# Designing a minibinder for a glycosyl hydrolase family 92 protein

Our target is a glycosyl hydrolase family 92 domain-containing protein from leotiomyceta.

Target sequence: MGAFLFFSVLGLFPVAGQNVYLINPSLVKEISIQHPVTGKRATVRCVNFDPAYREVYIQSARVNGEPWTRSWIGHEFFTEGWTLELTLGREESDWGKAPGDRPPSWTSS

Starting binder: NLEEELDRAEAFAYALLRSLASANIAQGMRGGSIRVRFAIDDDPEDDVDVELTFVRDDDRTTFRMRRLN

Backbone model:
């Protein structure tokens, strides 16, 4: 309950037991947080942010200016102060849906 | 009405800051800073840009909010 609002607004949901945050649309146009130890600032920024929330599907993403196709990101986002840019649109996309773009599996084979 | 929009943004920003203080990434933080840009409508001149800071001292946390624009 307490931390849910922060992760919901940020759009990064932690997966218990893994170095994984699931990427969802941020609820604000831009949000950043400064890491207390490193001083680095992690940022989520939205392109095509719609205050009426009609454009809520991720079309593409960039991390530190480079294309990012994975639907997840590691804790390094916070500790190293990365910038995640999400381009939003009105319709569902294929972004993050390829098998190689899904979060790591728990299961060993 | 700017005053009403700022009041809403301020209330939300404090809730957001309290939520961060509860998150495991904030465990052990003595203080922190969040910057948030809220879009109110399609006009970017109406955006509300705020800085939120907290200081944690033993069993007390002090929260502050400052409008940036």
């Amino acid at each position: 309950m307490g931390a849910f609002l922060f992760f919901s607004v940020l759009g990064l949901f932690p997966v218990a037991g893994q170095n994984v945050y699931l990427i969802n649309p941020s609820l604000v146009k831009e949000i950043s947080i400064q890491h207390p130890v490193t001083g680095k600032r992690a940022t989520v920024r939205c392109v095509n942010f719609d205050p009426a929330y009609r454009e809520v599907y991720i079309q593409s993403a960039r991390v530190n200016g480079e294309p990012w196709t994975r639907s997840w990101i590691g804790h390094e986002f916070f500790t190293e102060g990365w910038t995640l840019e999400l381009t939003l649109g009105r319709e569902e996309s294929d972004w993050g849906k390829a098998p190689g773009d899904r979060p790591p599996s728990w299961t060993s084979s | 009405n700017l005053e009403e929009e700022l009041d809403r943004a301020e209330a939300f920003a404090y809730a957001l800051l309290r939520s961060l203080a509860s998150a495991n990434i904030a465990q052990g933080m003595r203080g922190g800073s969040i910057r948030v840009r809220f879009a109110i409508d399609d006009d970017p001149e109406d955006d509300v840009d705020v800085e939120l800071t907290f200081v944690r001292d033993d069993d007390r946390t002090t929260f502050r909010m400052r409008r940036l624009n």

Every structure and binding outcome here is computed, not measured.

## The binder's first strand and first helix

We begin with S19M+S33I+V36I. On the binder's helix, S19 hydrogen-bonds to the target backbone at G2, A3, L5 and F6. On its strand, S33 pairs with the backbone of target Q34 and hydrogen-bonds to target R41, while V36 rests against target V28 and I31.

This variant is predicted to bind better than the start, and it becomes our baseline, the design we build on. M19 lies against target L5, I33 keeps the backbone pairing and adds packing against target Q34, and I36 touches target I31. Nonpolar contact may outweigh the lost hydrogen bonds, though we cannot credit any single substitution.

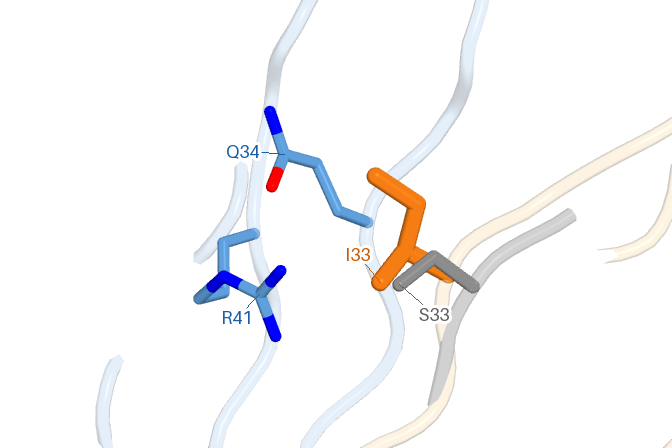
S33I beside target Q34 and R41, with the old side chain in gray, the new one in orange and target residues in blue. In every panel, a dashed line is a polar contact in that particular model; only those that persist from model to model count as bonds in the text.

Now take R35W+I36R+R37I. Binder R35 pairs with the backbone of target S32, R37 pairs with target K29 and E30, and I36 sits on target I31. With these substitutions, the binder is expected to hold far more loosely. No reliable pose emerges, perhaps because a charge now faces a nonpolar patch.

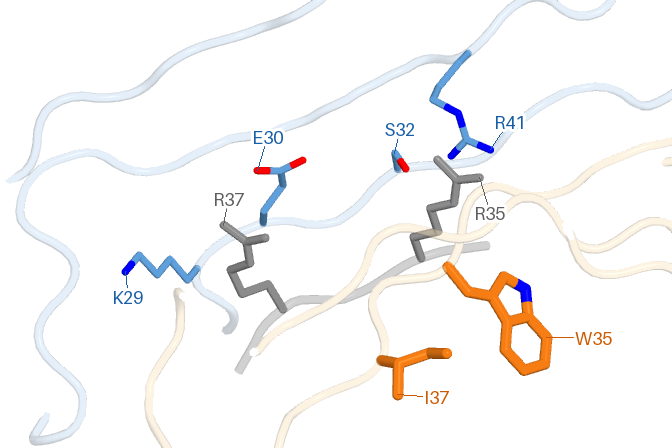
R35W and R37I laid onto the earlier pose, with target K29, E30, S32 and R41.

I36Q changes only the side chain that meets target I31. The modelled complex seems far more loosely bound, with no dependable placement of the binder. Glutamine is not much larger than isoleucine but is polar and lacks its strand-favoring branch, which suggests that this site prefers a branched hydrocarbon.

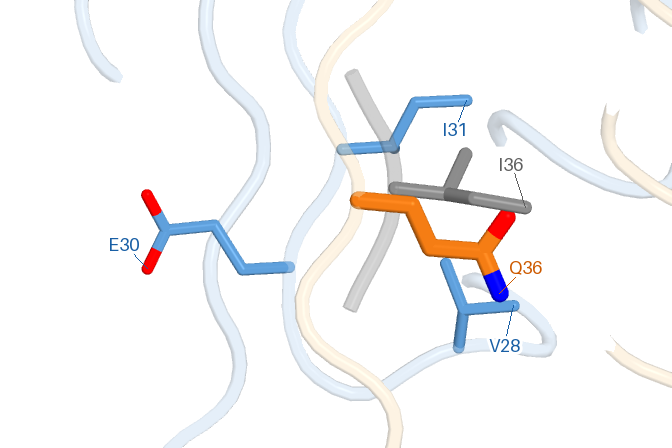
I36Q with target V28, E30 and I31.

On the helix, L16Q replaces a leucine that only grazes target V9. This binder falls far below the baseline in predicted binding. Q16 brushes target L5 and V9, and binder L20 loses target L5. These small shifts hardly explain so large a drop, although an amide may be costly in such nonpolar surroundings.

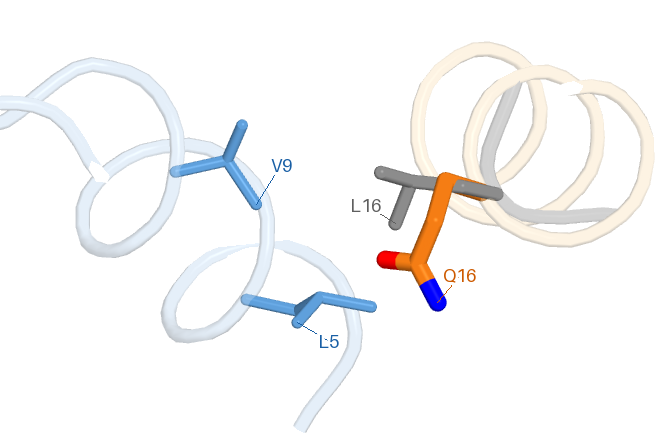
L16Q with target L5 and V9.

Next comes Q27W+I34S+R35L. Binder Q27 touches target A3, I34 touches target I33, and R35 lies against target R41 while pairing with target S32. Once these substitutions are in, predicted binding is much looser. The pose is too uncertain to read contacts from, but losing a nonpolar strand residue at 34 is one possible cause.

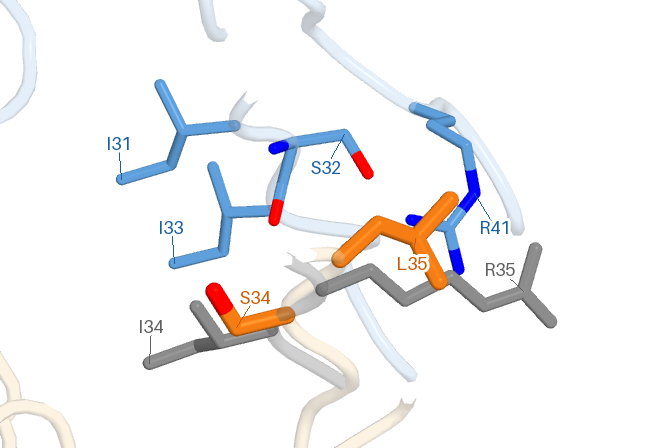
R35L and I34S laid onto the earlier pose, with target I31, S32, I33 and R41.

What about I36H+R37W? The old residues cover target I31 and pair with target K29 and E30. The computed complex seems more loosely bound. The binder takes a different pose, with H36 against target V28 and F49, and W37 against target F49 and P51. The new packing presumably fails to repay the backbone pairing lost at position 37.

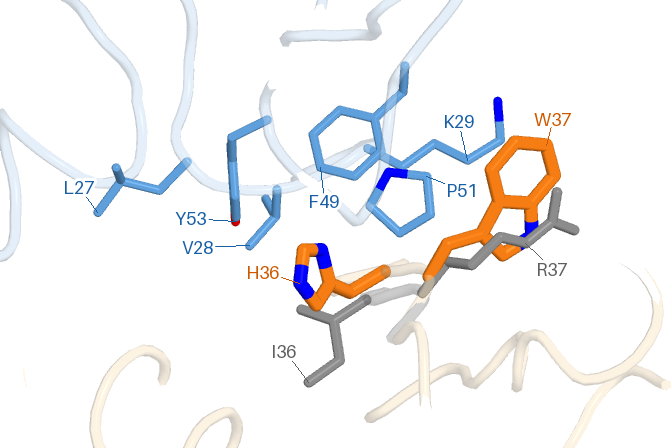
R37W and I36H, with the old binder laid onto the new pose, near target V28, K29, F49 and P51.

In I34L+R37G, the outgoing isoleucine contacts target I33, and the arginine runs along target K29 and E30. The variant is predicted to underperform the baseline by a wide margin, and it finds no convincing pose. Glycine can still make backbone hydrogen bonds, but its flexibility and missing side chain may unsettle the strand. We cannot separate that from the effect of I34L.

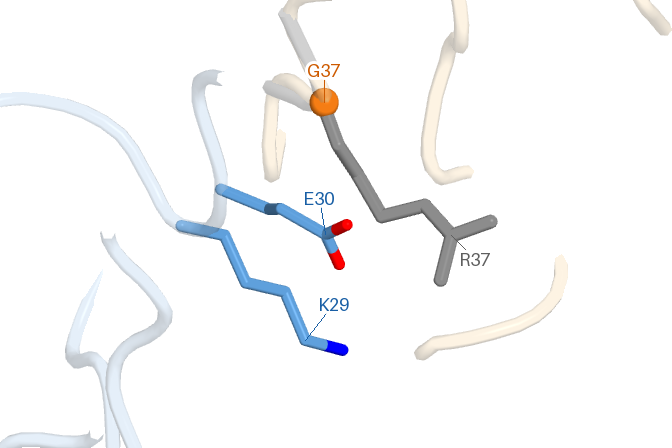
R37G with target K29 and E30.

## The helix face around target F6

N24L replaces an asparagine that just reaches target F6 and I33. With leucine in place, the binder is predicted to bind more tightly, and this becomes the baseline. L24 settles against target F6, although binder M29 and I34 lose their contact with target I33. This substitution stands alone, and the likely explanation is that a hydrocarbon covers the aromatic ring better than an amide does.

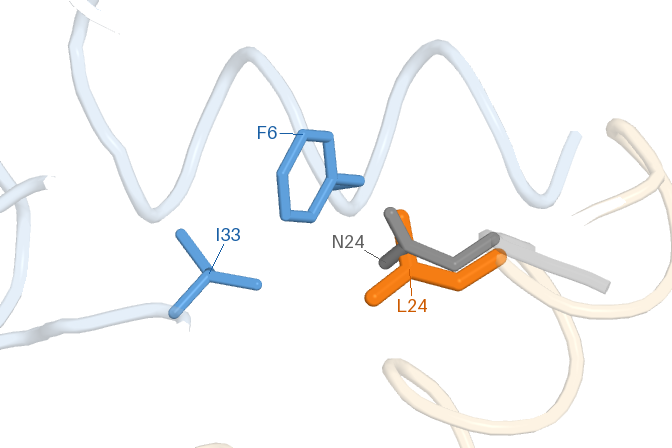
N24L with target F6 and I33.

Now consider Q27L+F63Y. Binder Q27 rests on target A3, while F63, on the third strand, has no lasting contact with the target. The modelled complex seems more tightly bound, so both substitutions join the baseline. L27 still touches target A3, Y63 makes no steady contact, and binder L24 and M29 pick up target I33. Leucine may better suit alanine's methyl group, but an indirect contribution from Y63 remains possible.

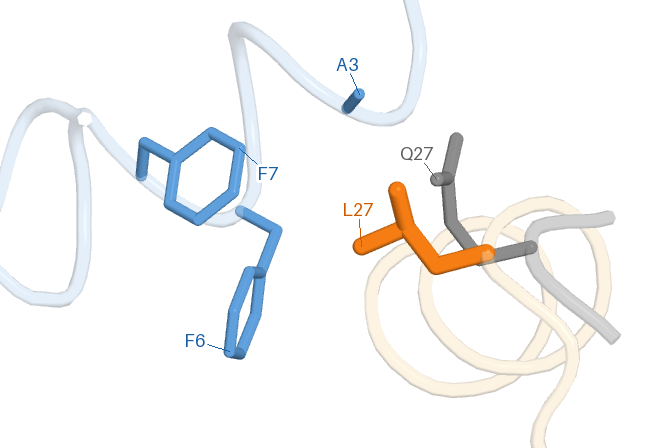
Q27L with target A3, F6 and F7.

L20Q alters a leucine nestled among target L5, F6 and V9. This binder trails the baseline in predicted binding. Q20 still touches target F6 and V9 and adds a hydrogen bond to the F6 backbone, but it loses target L5. Binder L27 and M29 also let go of target A3 and I33. The hydrogen bond apparently cannot replace that nonpolar packing.

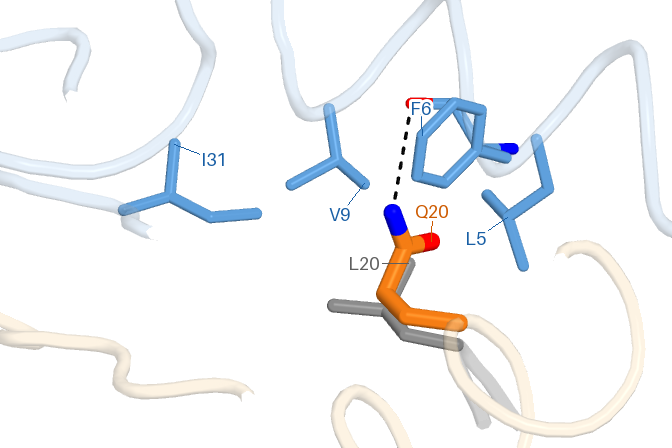
L20Q with target L5, F6, V9 and I31.

## The helix, strand and loop together

With L16M+I36Y, we change a leucine that skims target V9 and V28, and the isoleucine on target I31. The binder is now expected to bind far more loosely. M16 meets target V9, and Y36 sits on target V28 instead of I31. Binder L20 gives up target F6 and V9 and gains target L10. The bulky ring may be disturbing how the helix sits, though methionine could contribute.

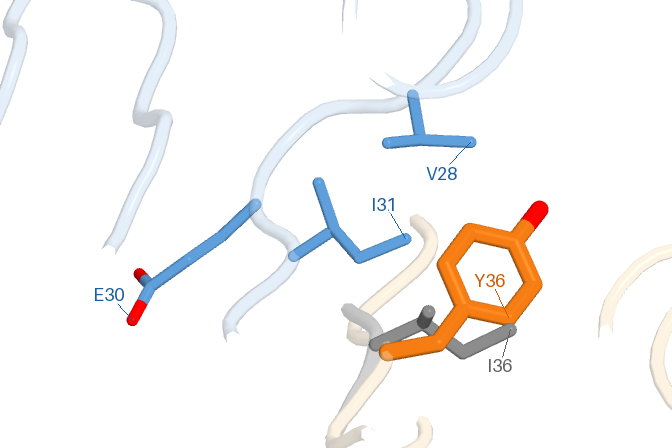
I36Y with target V28, E30 and I31.

L24S+I36Y pairs the same substitution over target I31 with a change to the leucine on target F6 and I33. The computed complex seems much more loosely bound. The pose shifts: S24 has no stable contact, Y36 touches target V28 and I31, and binder L20 again loses target F6 and V9. That loss in both tyrosine variants points toward a poor fit at 36, probably compounded here by removing L24.

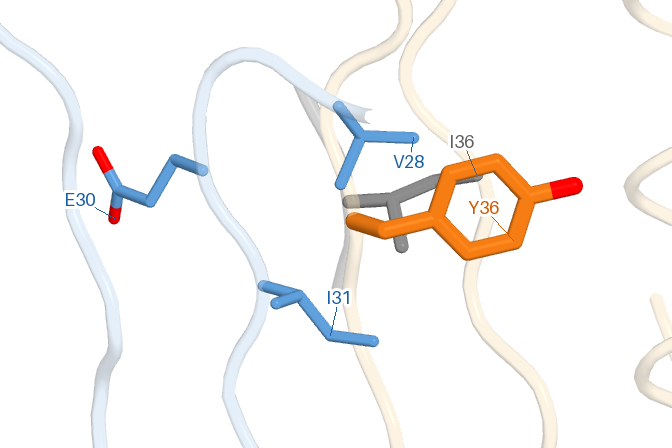
I36Y, from L24S+I36Y, with target V28, E30 and I31.

Let us turn to L24W+G31W+R35K. Binder L24 covers target F6 and I33, G31 lightly touches target P36, and R35 leans on target R41 despite their shared positive charge. Predicted binding falls far short of the baseline.

W24 reaches target I33 and H35 but leaves F6, and W31 lies on target P36. K35 keeps the backbone pairing with target S32 and stays near the charge of target R41, but no longer rests against it. Uncovering F6 is one plausible cost among these changes.

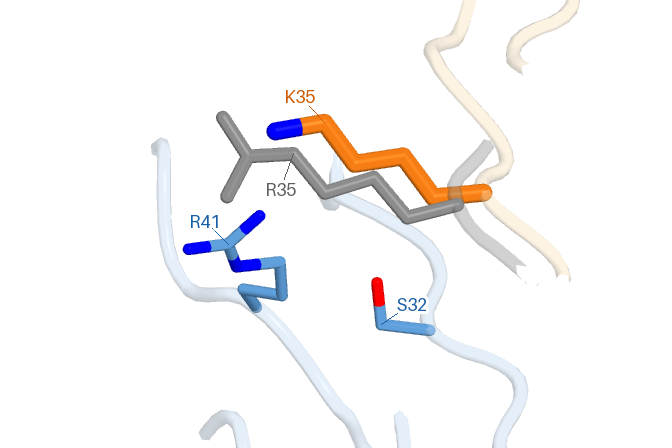
R35K with target S32 and R41.

L24K+D42H+D47K involves the same leucine on target F6 and I33, plus two loop residues: D42 sits near the like-charged target D50, and D47 forms a salt bridge with target K29. With these in place, the binder is predicted to bind much more weakly, and its pose is unresolved. Any relief near D50 is probably outweighed by putting one lysine on a nonpolar patch and another beside K29.

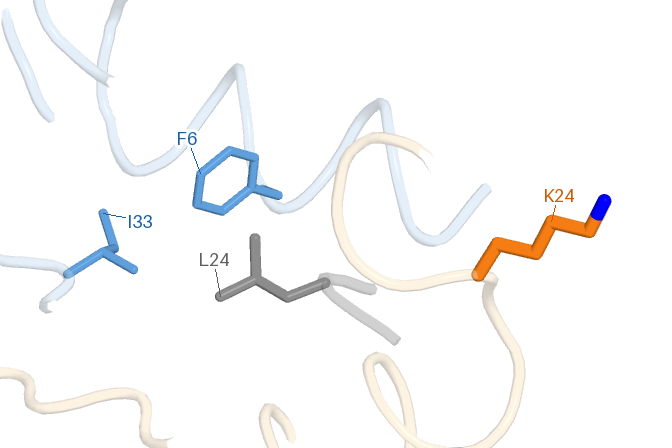
L24K laid onto the earlier pose, with target F6 and I33.

In M19L+I36W, the old side chains touch target L5 and I31, respectively. The modelled complex seems far more loosely bound, and there is no trustworthy pose to inspect. Tryptophan may be too large for position 36, as tyrosine seems to be, but M19L is never tested alone.

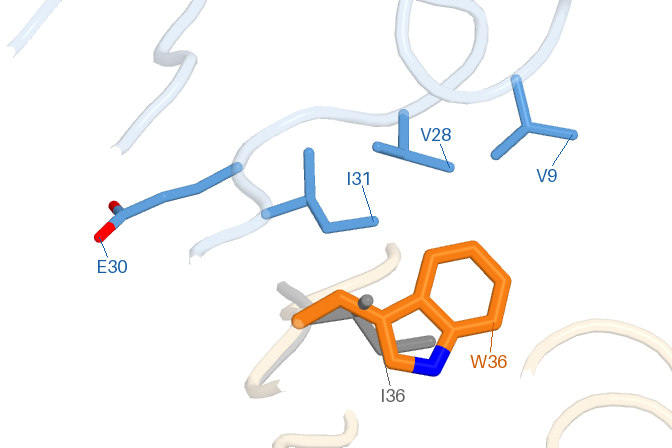
I36W with target V9, V28, E30 and I31.

L20N brings us back to the leucine among target L5, F6 and V9. This variant is predicted to bind far less well than the baseline. N20 only brushes target F6, and binder L24 loses target F6 and I33. Asparagine is polar like glutamine but shorter, which may explain why it preserves less packing and costs more.

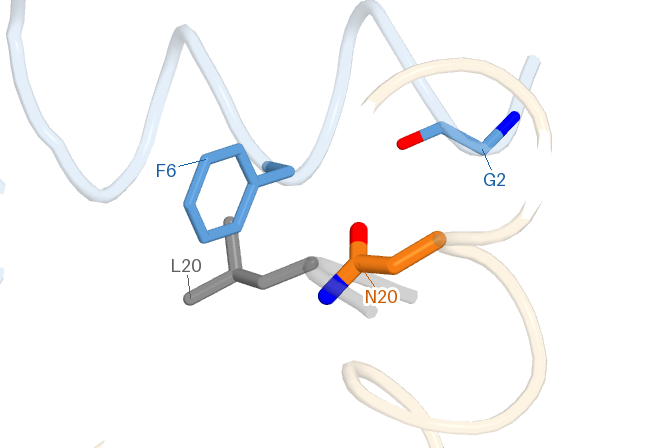
L20N, with the old binder laid onto the new pose, near target G2 and F6.

## The whole interface

The best design carries S19M+N24L+Q27L+S33I+V36I+F63Y. It is predicted to bind far better than the start, and its interface is modelled with confidence.

Final binder: NLEEELDRAEAFAYALLRMLASALIALGMRGGIIRIRFAIDDDPEDDVDVELTFVRDDDRTTYRMRRLN

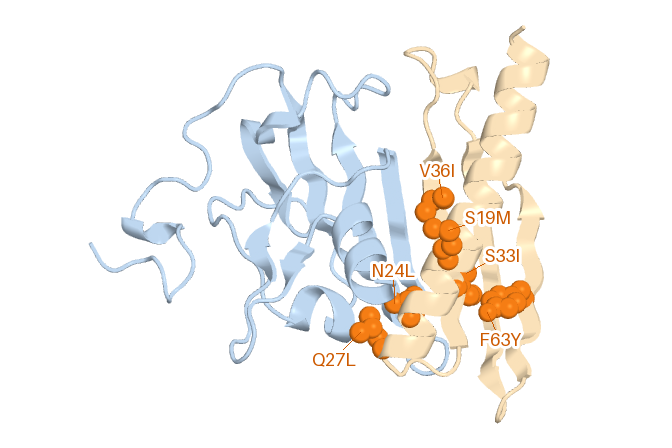
The final complex, with the target in pale blue, the binder in pale orange and side chains that differ from the start as orange spheres.

So what does this target want? On the binder's helix, the predictions favor a nonpolar face. The clearest evidence is for leucine at 20, against target L5, F6 and V9, and leucine at 24, against target F6 and I33. Leucine also beats glutamine at 16, despite its light contact. M19 and L27 extend this face, though each arrives with other substitutions.

On the strand, the predictions favor backbone pairing from binder I33, R35 and R37 to target Q34, S32, E30 and K29, with a compact, branched hydrocarbon such as isoleucine at 36, over target I31. Beyond the strand, binder A39 touches target K29 and F49, and D47 keeps its salt bridge to K29. Retaining R35, I34, R37 and D47 looks prudent, although none is changed in isolation.

The predictions argue against polar side chains at 16, 20, 24 and 36. Variants with large aromatic rings at 24 or 36, or with glycine at 37, also fare poorly, always in combination with other changes. What they favor is medium-sized nonpolar side chains beside an undisturbed strand pairing.